# Shaping a minibinder for shikimate kinase

How can a small protein grip a patch that is both greasy and charged? This site on shikimate kinase from Flavobacteriaceae sets leucine, phenylalanine and tyrosine side chains among several lysines and an arginine. A binder has to cover the nonpolar surface while leaving those positive charges in reach of water or a polar partner. The candidate here is a helical minibinder of 65 residues.

Target sequence: MKIFLCGYMGSGKSVVAKRLAEKLKFPLIDIDDQIALIEHKSIPEIFKSRGELFFRKRENQVLQDVLEDPASLLISLGGGTPCYANNLEMILNGKDSVLIYLKASVGFLTNRLASEKDTRPLISHLKSDEDLEDFIRKHLFERSYYYNQAHWKIPVEGKDIDSIVDEIIENLK

Starting binder sequence: MSERFRRIYEALDLFQEKGISYDKTVELVAERFGLSEEDVEKIIDEFMKFDSIEEFLEFLERLLQ

Computed backbone of the complex, before any changes:
């Protein structure tokens, strides 16, 4: 069984993935971490030295490898992973594969990311919360076409991590 | 009178599917349906919140009537 988590940055995907993997006793694979491991470079170094097209090709290959792995795995996707190449199609059509979208509003994501802005290259240059909200609104609109094709959509606002994880486990049954 | 609202939903869904940018989507919907760009931005915010066309249409009825 393959369980994939997707969502915009700030949705809590990494924390949910870690807790869910612990409860299911599945190995956790973060796609970006796997790419960095294979390339022996950080993600920013890969983009700078090899470019985005190279990164997306490696992302697609790692995703293929994960889908072909016979083990049960929990996979945390990068925010852009579902949006490129045939990645979404591969996940949705994968045998014994489920894609779960951790859904959050623009307002929720803006508030969460305002405190993380300096550590995220995509948003670190934005001057105000209004500029941040505008960027997130536009960027999420363009990505949510892909996220909304997930098998399950789980609103995360107002829920603690354990509640989200328990909801996921219940839906797997 | 939900036919106009349904067409707005269908246009947003189509533009999103075709990879039309947010800014261009706002422009196209505003022109096609005779709306201000500010109102279209509010409509898109609500479009992204709802999981069903019915919830979306209920919001639009309150906004535009």
């Amino acid at each position: 069984m393959k369980i994939f988590l997707c969502g915009y940055m700030g949705s809590g995907k990494s924390v949910v993935a870690k807790r869910l993997a612990e409860k299911l006793k599945f190995p956790l694979i973060d796609i970006d971490d796997q790419i960095a491991l294979i390339e022996h470079k950080s993600i920013p170094e890969i983009f700078k030295s090899r470019g985005e097209l190279f990164f997306r090709k490696r992302e697609n290959q790692v995703l293929q490898d994960v889908l072909e792995d016979p083990a049960s795995l929990l996979i945390s996707l990068g925010g852009g992973t579902p949006c490129y190449a045939n990645n979404l199609e591969m996940i949705l059509n994968g045998k014994d594969s489920v894609l779960i979208y951790l859904k959050a509003s623009v307002g929720f994501l803006t508030n969460r990311l305002a405190s993380e802005k300096d550590t995220r290259p995509l948003i670190s240059h934005l001057k105000s919360d209004e500029d941040l909200e505008d960027f997130i609104r536009k960027h999420l609109f363009e990505r949510s076409y892909y996220y909304n094709q997930a098998h399950w959509k789980i609103p995360v606002e107002g829920k603690d991590i354990d509640s989200i994880v328990d909801e996921i486990i219940e839906n797997l049954k | 009178m939900s036919e106009r609202f349904r067409r707005i939903y269908e246009a947003l869904d189509l533009f999103q599917e075709k990879g039309i940018s947010y800014d261009k989507t706002v422009e196209l919907v505003a022109e096609r349906f005779g709306l201000s760009e500010e109102d279209v931005e509010k409509i898109i915010d609500e479009f992204m919140k709802f999981d069903s066309i019915e919830e979306f249409l209920e919001f639009l009825e309150r906004l535009l009537q």

Nothing here is measured in an assay: the structures and all effects on binding are computed predictions. Each mutant is made from, and compared with, the best design so far, called the template.

## 1. Asp23→Glu

Does Asp23→Glu undermine what the template already does well against the target?

Prediction: Yes, it undermines binding. Asp23, in the binder's second helix, rests against target Lys138 and forms a salt bridge with it. Glutamate keeps the charge but adds a methylene, and the mutant cannot be placed on the target with confidence. The shorter reach may matter, though no reliable geometry confirms this. Asp23 stays.

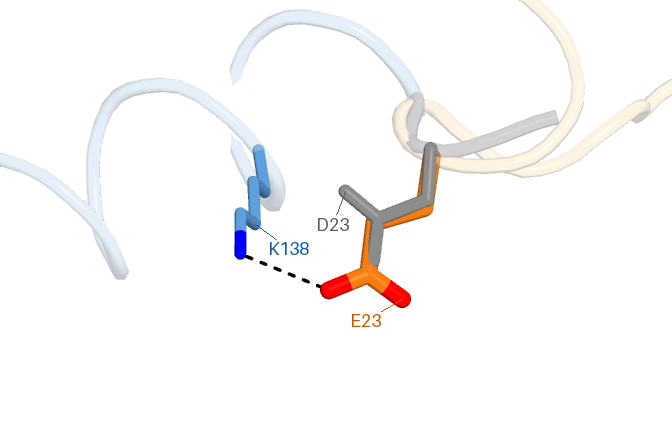
Asp23→Glu beside target Lys138, with the old side chain in gray, the new one in orange and the target residue in blue. Throughout, dashed lines are the polar contacts of just the one model drawn; only those that persist from model to model count as bonds in the text.

## 2. Thr25→Val

True or false: with Thr25→Val, the binder no longer binds as well as the template?

Prediction: False; it is expected to bind about as well. In helix 2, both residues lie against target Phe141. Valine has nearly the shape of threonine, with a methyl replacing the hydroxyl, so the hydroxyl seems dispensable. The template keeps Thr25.

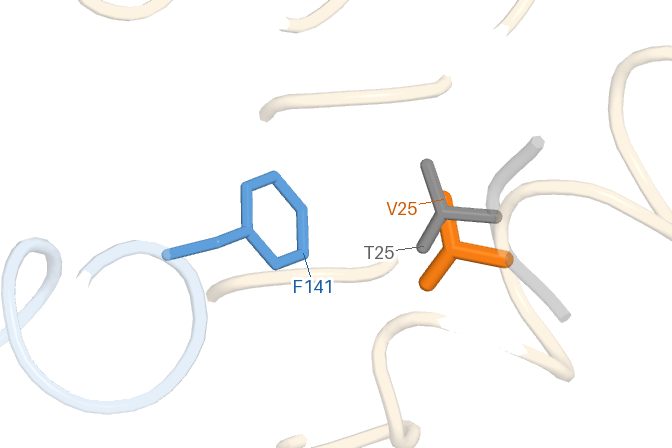
Thr25→Val beside target Phe141.

## 3. Phe50→Ala

Is it correct to say that Phe50→Ala outperforms the template in binding the target?

Prediction: Correct; it outperforms the template. Phe50, in a binder loop, only grazes target Lys103, whereas Ala50 makes a backbone hydrogen bond to it. Elsewhere, binder Asp45 gains packing against target Arg137, and backbone hydrogen bonds disappear from binder Tyr22 to target Glu142 and from binder Met48 to Lys103. Shedding a bulky ring may let the loop settle more favorably. Ala50 is carried forward.

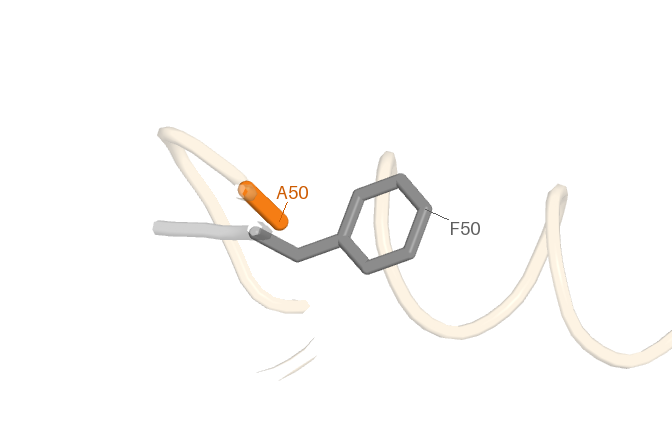
Phe50→Ala, with no target residue close enough to be drawn.

## 4. Glu17→Lys + Lys49→Ser

Does Glu17→Lys + Lys49→Ser give better affinity than the template has?

Prediction: Yes, modelled affinity improves. Position 17, in helix 1, leans on target Tyr145 before and after. Ser49, in helix 3, keeps the lysine's contact with target Ser105 and adds a backbone hydrogen bond to target Lys103. That bond, or removing a positive charge near Lys103, could help, but this mutant alone cannot divide the credit. Both mutations enter the template.

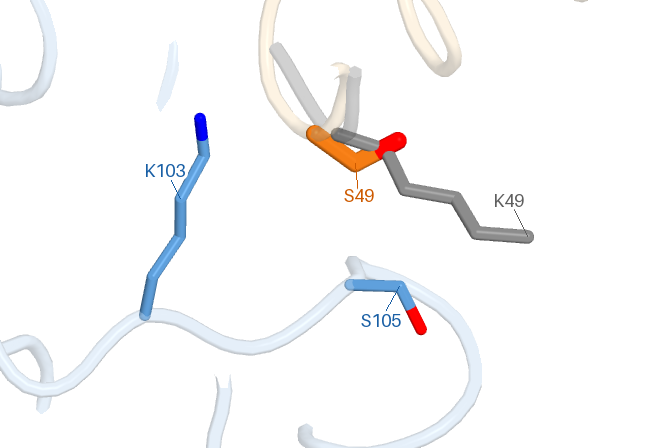
Lys49→Ser with target Lys103 and Ser105.

## 5. Ile20→Val

Does Ile20→Val weaken the template's hold on the target?

Prediction: No, it keeps pace. This binder loop residue only brushes target Phe141 as either isoleucine or valine, so trimming one carbon probably removes little useful surface. Ile20 remains.

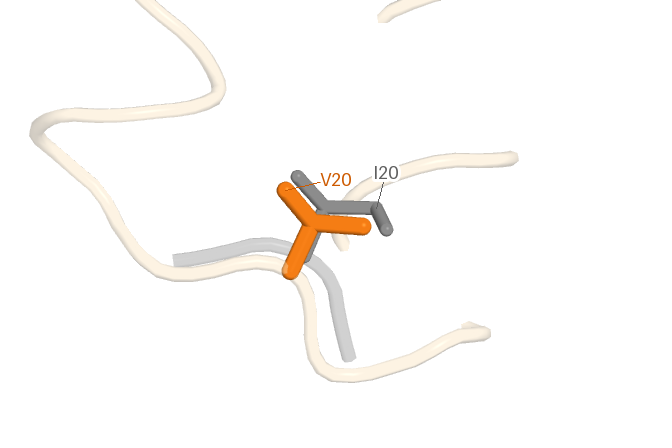
Ile20→Val, with no target residue near enough to show.

## 6. Met48→Leu

True or false: with Met48→Leu, binding falls short of the template's?

Prediction: True; it is expected to bind less well. Met48, in helix 3, sits against target Leu140 and Phe141. Leucine touches both too, and binder Phe47 gains contact with Phe141, so the contacts alone do not explain the loss. Flexible, unbranched methionine may follow this surface better than branched leucine. Met48 is retained.

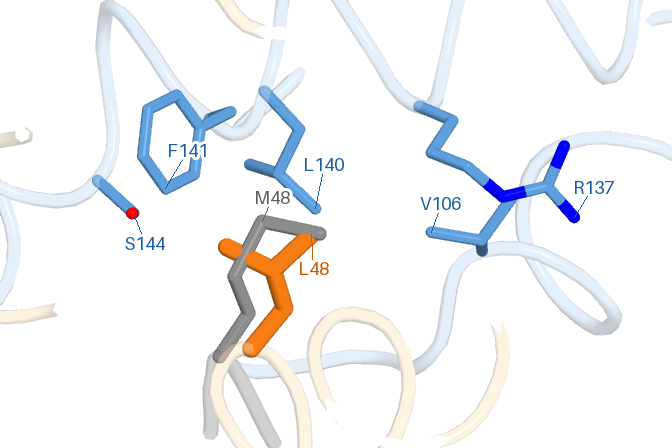
Met48→Leu among target Val106, Arg137, Leu140, Phe141 and Ser144.

## 7. Asp13→Val

Is it correct that the Asp13→Val mutant outperforms the template?

Prediction: Incorrect; performance is on par. Neither residue at this helix 1 position makes a lasting contact with the target, which probably explains why exchanging a charge for a nonpolar group matters so little. Asp13 stays.

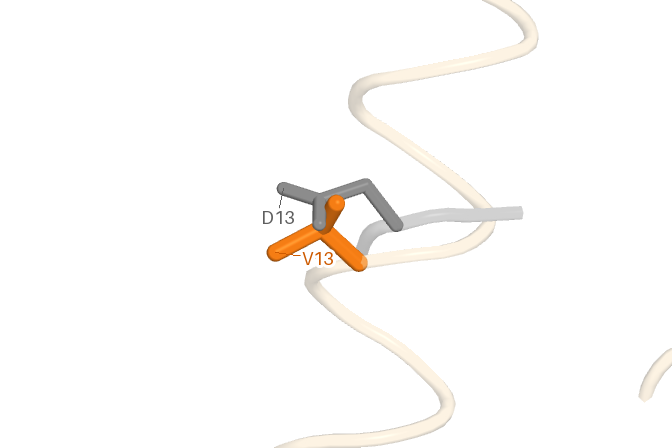
Asp13→Val, with no target residue within drawing distance.

## 8. Gln16→Ile + Tyr22→Gln

Does Gln16→Ile + Tyr22→Gln improve on the template's affinity?

Prediction: No, computed affinity is far poorer. Gln16, in helix 1, packs against target Phe141 and Tyr145 and hydrogen-bonds to target Ser144 and the backbone of Phe141. Tyr22, in helix 2, lies across target Arg137, Lys138 and Phe141.

The mutant has no dependable binding arrangement. Isoleucine's side chain cannot form hydrogen bonds, and glutamine lacks tyrosine's broad ring, so either change or both could be responsible. Neither is kept.

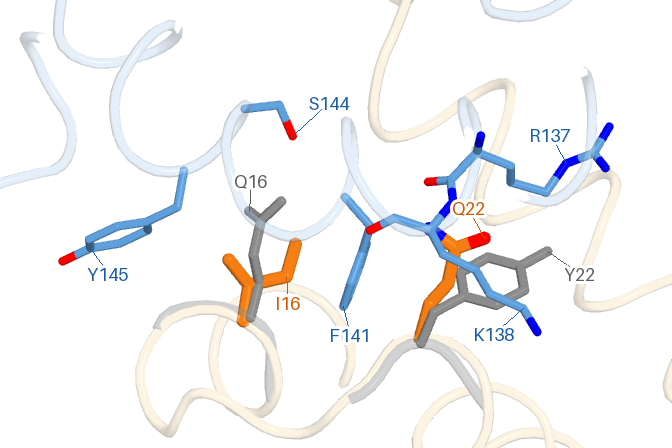
Gln16→Ile + Tyr22→Gln, laid onto the earlier design's pose, with target Arg137, Lys138, Phe141, Ser144 and Tyr145.

## 9. Gln16→Phe

Does Gln16→Phe undermine what the template does well?

Prediction: Yes, and severely. A ring might seem a natural partner for target Phe141 and Tyr145, but the binder's placement becomes uncertain. Phenylalanine is bulkier than glutamine and cannot replace its hydrogen bonds to Ser144 and the Phe141 backbone. This spot appears to need a polar amide despite its aromatic surroundings, and Gln16 remains.

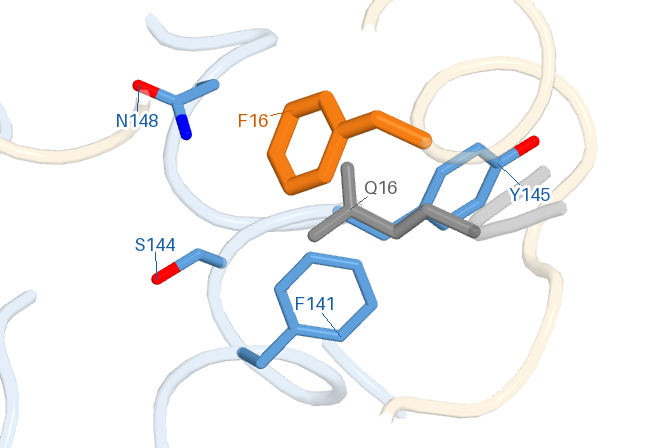
Gln16→Phe with target Phe141, Ser144, Tyr145 and Asn148.

## 10. Ala50→Gln

True or false: with Ala50→Gln, the binder no longer matches the template?

Prediction: True; modelled binding is weaker. Both loop residues make the backbone hydrogen bond to target Lys103, so no lost contact accounts for the result. Since alanine fares better than both phenylalanine and glutamine, small size may be what suits this position. Ala50 stays.

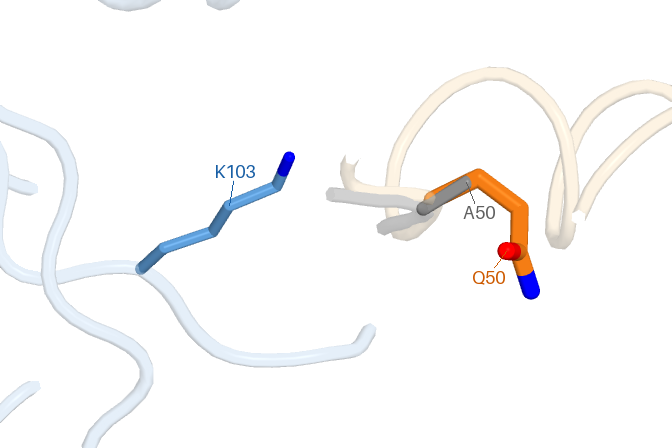
Ala50→Gln beside target Lys103.

## 11. Ser21→Trp + Asp51→Tyr

Is it correct to say that Ser21→Trp + Asp51→Tyr outperforms the template?

Prediction: Incorrect; it underperforms. Both positions lie in binder loops. Ser21 skims target Phe141, and tryptophan adds only a glancing touch on target Glu142. Asp51, salt-bridged to target Lys103 in the starting design, by now hardly reaches Lys103 or Pro155. Tyr51 packs against both and against target Lys153, while binder Met48 regains its backbone hydrogen bond to Lys103.

More contact thus does not guarantee a better design. One of the large rings may carry a cost, but the pair cannot show which. Both are dropped.

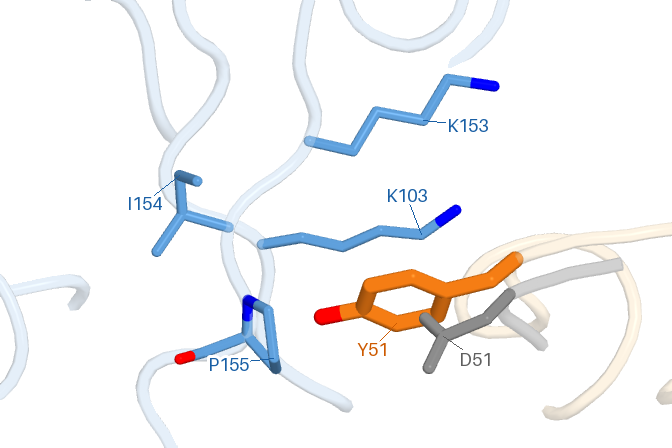
Asp51→Tyr with target Lys103, Lys153, Ile154 and Pro155.

## 12. Lys17→Phe

Does Lys17→Phe give the binder better affinity than the template has?

Prediction: No, expected affinity is poorer. Lysine and phenylalanine both meet target Tyr145 from helix 1, leaving the difference unexplained by contacts. Perhaps a flexible chain with a charged tip suits this spot better than a rigid nonpolar ring. Lys17 is kept.

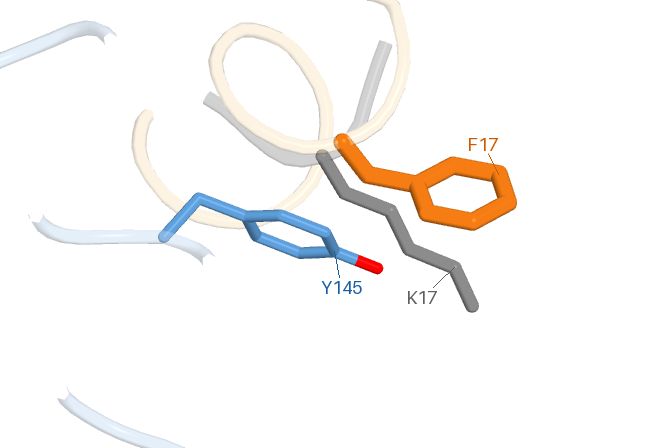
Lys17→Phe beside target Tyr145.

## 13. Tyr22→Met

Does Tyr22→Met erode the template's grip on the target?

Prediction: Yes, it erodes it. Methionine still reaches target Arg137, Lys138 and Phe141 from helix 2, but probably covers them less well than a flat aromatic ring, which suits both cationic and aromatic neighbors. Binder Glu41 also comes close to target Asp134, a potentially repulsive pairing of negative charges. Tyr22 stays.

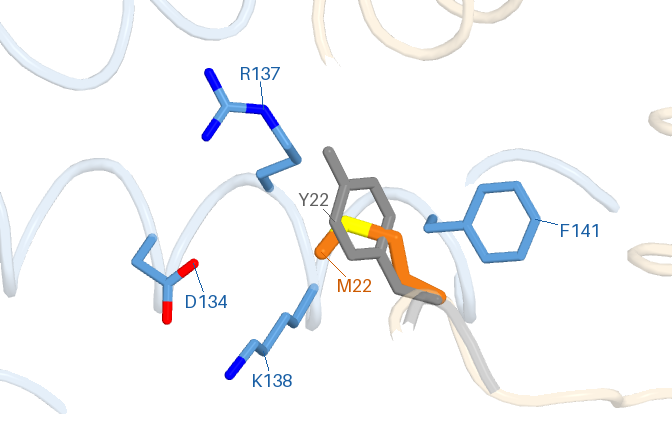
Tyr22→Met with target Asp134, Arg137, Lys138 and Phe141.

## 14. Ile44→Lys + Asp45→Leu

True or false: with Ile44→Lys + Asp45→Leu, the binder no longer binds as well as the template?

Prediction: True; it is expected to bind far less well. In helix 3, Ile44 rests on target Phe141, while Asp45 packs against target Arg137 and forms a salt bridge with it. No trustworthy pose emerges for the mutant. It puts a charge at a nonpolar contact and removes the arginine's acidic partner, and either could be costly. The template is unchanged.

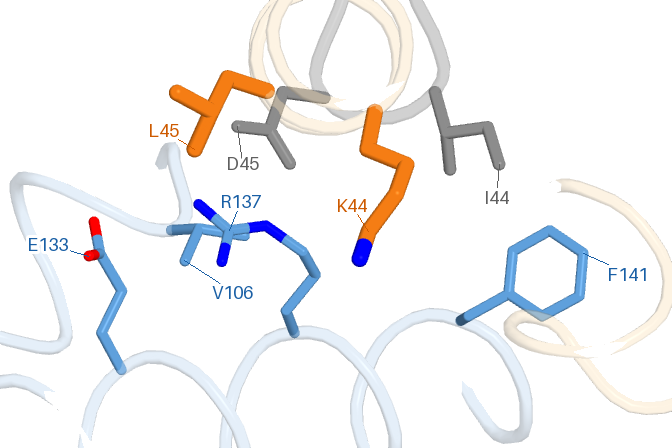
Ile44→Lys + Asp45→Leu, laid onto the earlier design's pose, with target Val106, Glu133, Arg137 and Phe141.

## 15. Lys17→Glu

Is it correct that Lys17→Glu outperforms the template?

Prediction: Incorrect; the two are about level. Restoring the original glutamate preserves the contact with target Tyr145, suggesting that the sign of the charge matters little here. Because this mutant retains Ser49, it also points to Lys49→Ser as the likely source of the gain in mutant 4. Lys17 remains in the template.

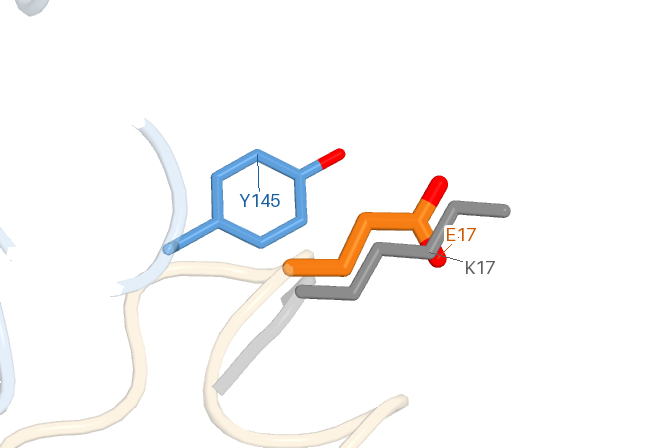
Lys17→Glu beside target Tyr145.

## 16. Thr25→Tyr

Does Thr25→Tyr raise affinity above the template's?

Prediction: No, modelled affinity is much poorer. Threonine fits against target Phe141, but with tyrosine the binder cannot be positioned reliably. Given that valine is tolerated, this helix 2 position probably has room for only a compact side chain. Thr25 stays.

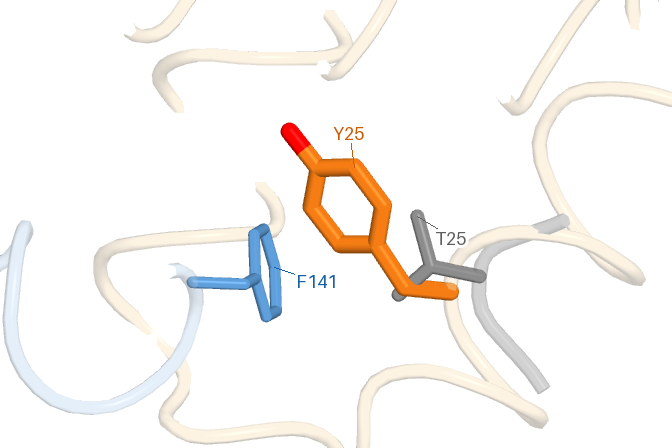
Thr25→Tyr beside target Phe141.

## 17. Asp51→Met

Does Asp51→Met undermine what the template already does well?

Prediction: No, it builds on it. Where the loop's aspartate only grazes target Lys103 and Pro155, methionine lies against both and against target Lys153. Binder Met48 also recovers its backbone hydrogen bond to Lys103. A flexible nonpolar chain plausibly suits the proline ring and the lysines' hydrocarbon stems.

Tyrosine reaches the same residues in mutant 11, so that loss may reflect a poorer fit of its ring or the accompanying Trp21. Met51 joins the template.

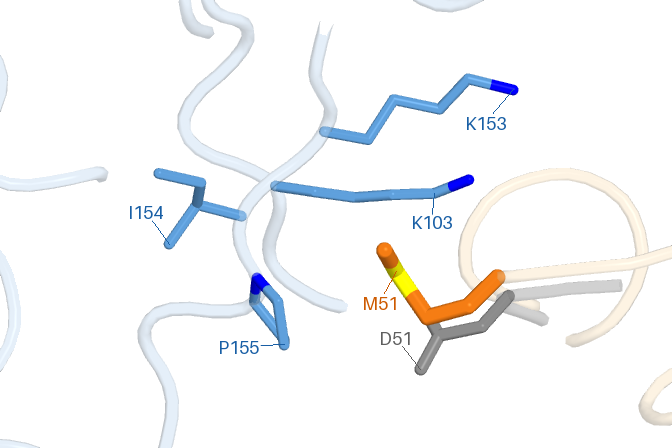
Asp51→Met with target Lys103, Lys153, Ile154 and Pro155.

## 18. Leu12→Ile + Met48→Leu

True or false: with Leu12→Ile + Met48→Leu, the binder falls behind the template?

Prediction: True; computed binding is weaker. Leu12, in helix 1, has no persistent target contact, and isoleucine just brushes target Phe141. Leu48 still meets target Leu140 and Phe141 but loses the backbone hydrogen bond to Lys103. Met48→Leu is unfavorable by itself in mutant 6, making it the likelier cause, although the effect of Ile12 is not isolated. Neither is adopted.

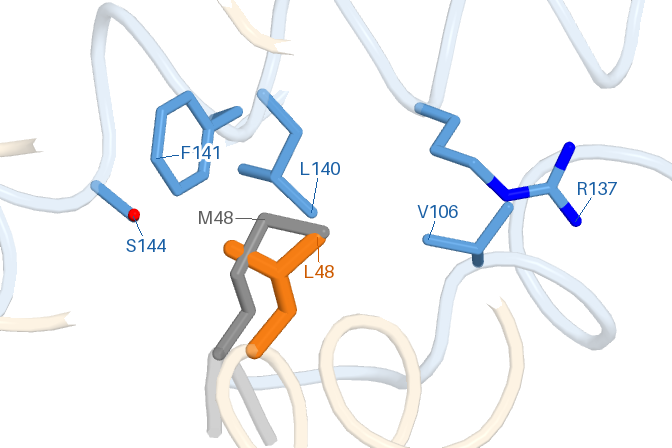
Met48→Leu with target Val106, Arg137, Leu140, Phe141 and Ser144.

## What does this target want from a binder?

The best design overall is mutant 17, which carries Glu17→Lys + Lys49→Ser + Phe50→Ala + Asp51→Met. It is predicted to bind far better than the starting design, with a confidently modelled interface.

Final binder sequence: MSERFRRIYEALDLFQKKGISYDKTVELVAERFGLSEEDVEKIIDEFMSAMSIEEFLEFLERLLQ

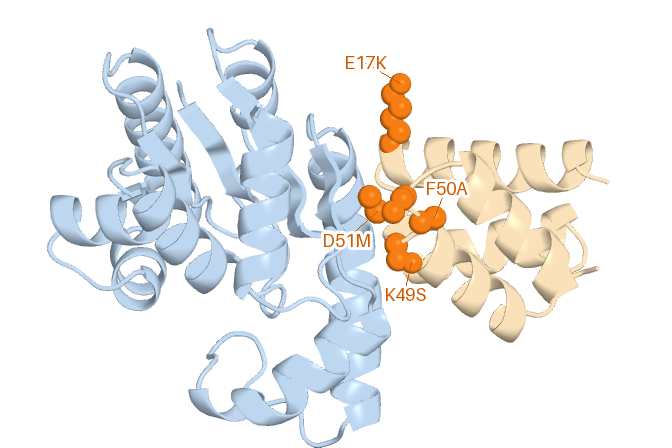
The whole final complex, with the target in pale blue, the binder in pale orange and side chains that differ from the start as orange spheres.

The predictions favor a binder that surrounds target Phe141 from all three helices. That means a hydrogen-bonding glutamine at 16, an aromatic tyrosine at 22, a compact threonine or valine at 25 and a flexible methionine at 48. Alongside them, binder Asp23 pairs with target Lys138. Nonpolar Ile44 on Phe141 and acidic Asp45 on target Arg137 also look worth keeping, though they are tested only together.

Near target Lys103, Ser105, Lys153 and Pro155, the predictions favor serine at 49, a small alanine at 50 that hydrogen-bonds through the backbone, and methionine at 51 for nonpolar packing. Binder position 17 accepts either lysine or glutamate against target Tyr145, and positions 13 and 20 tolerate valine.

The changes to avoid, by these predictions, are aromatic rings at binder positions 16, 17 and 25, larger residues at 50, and swaps that look mild yet fare worse: methionine at 22, glutamate at 23 and leucine at 48.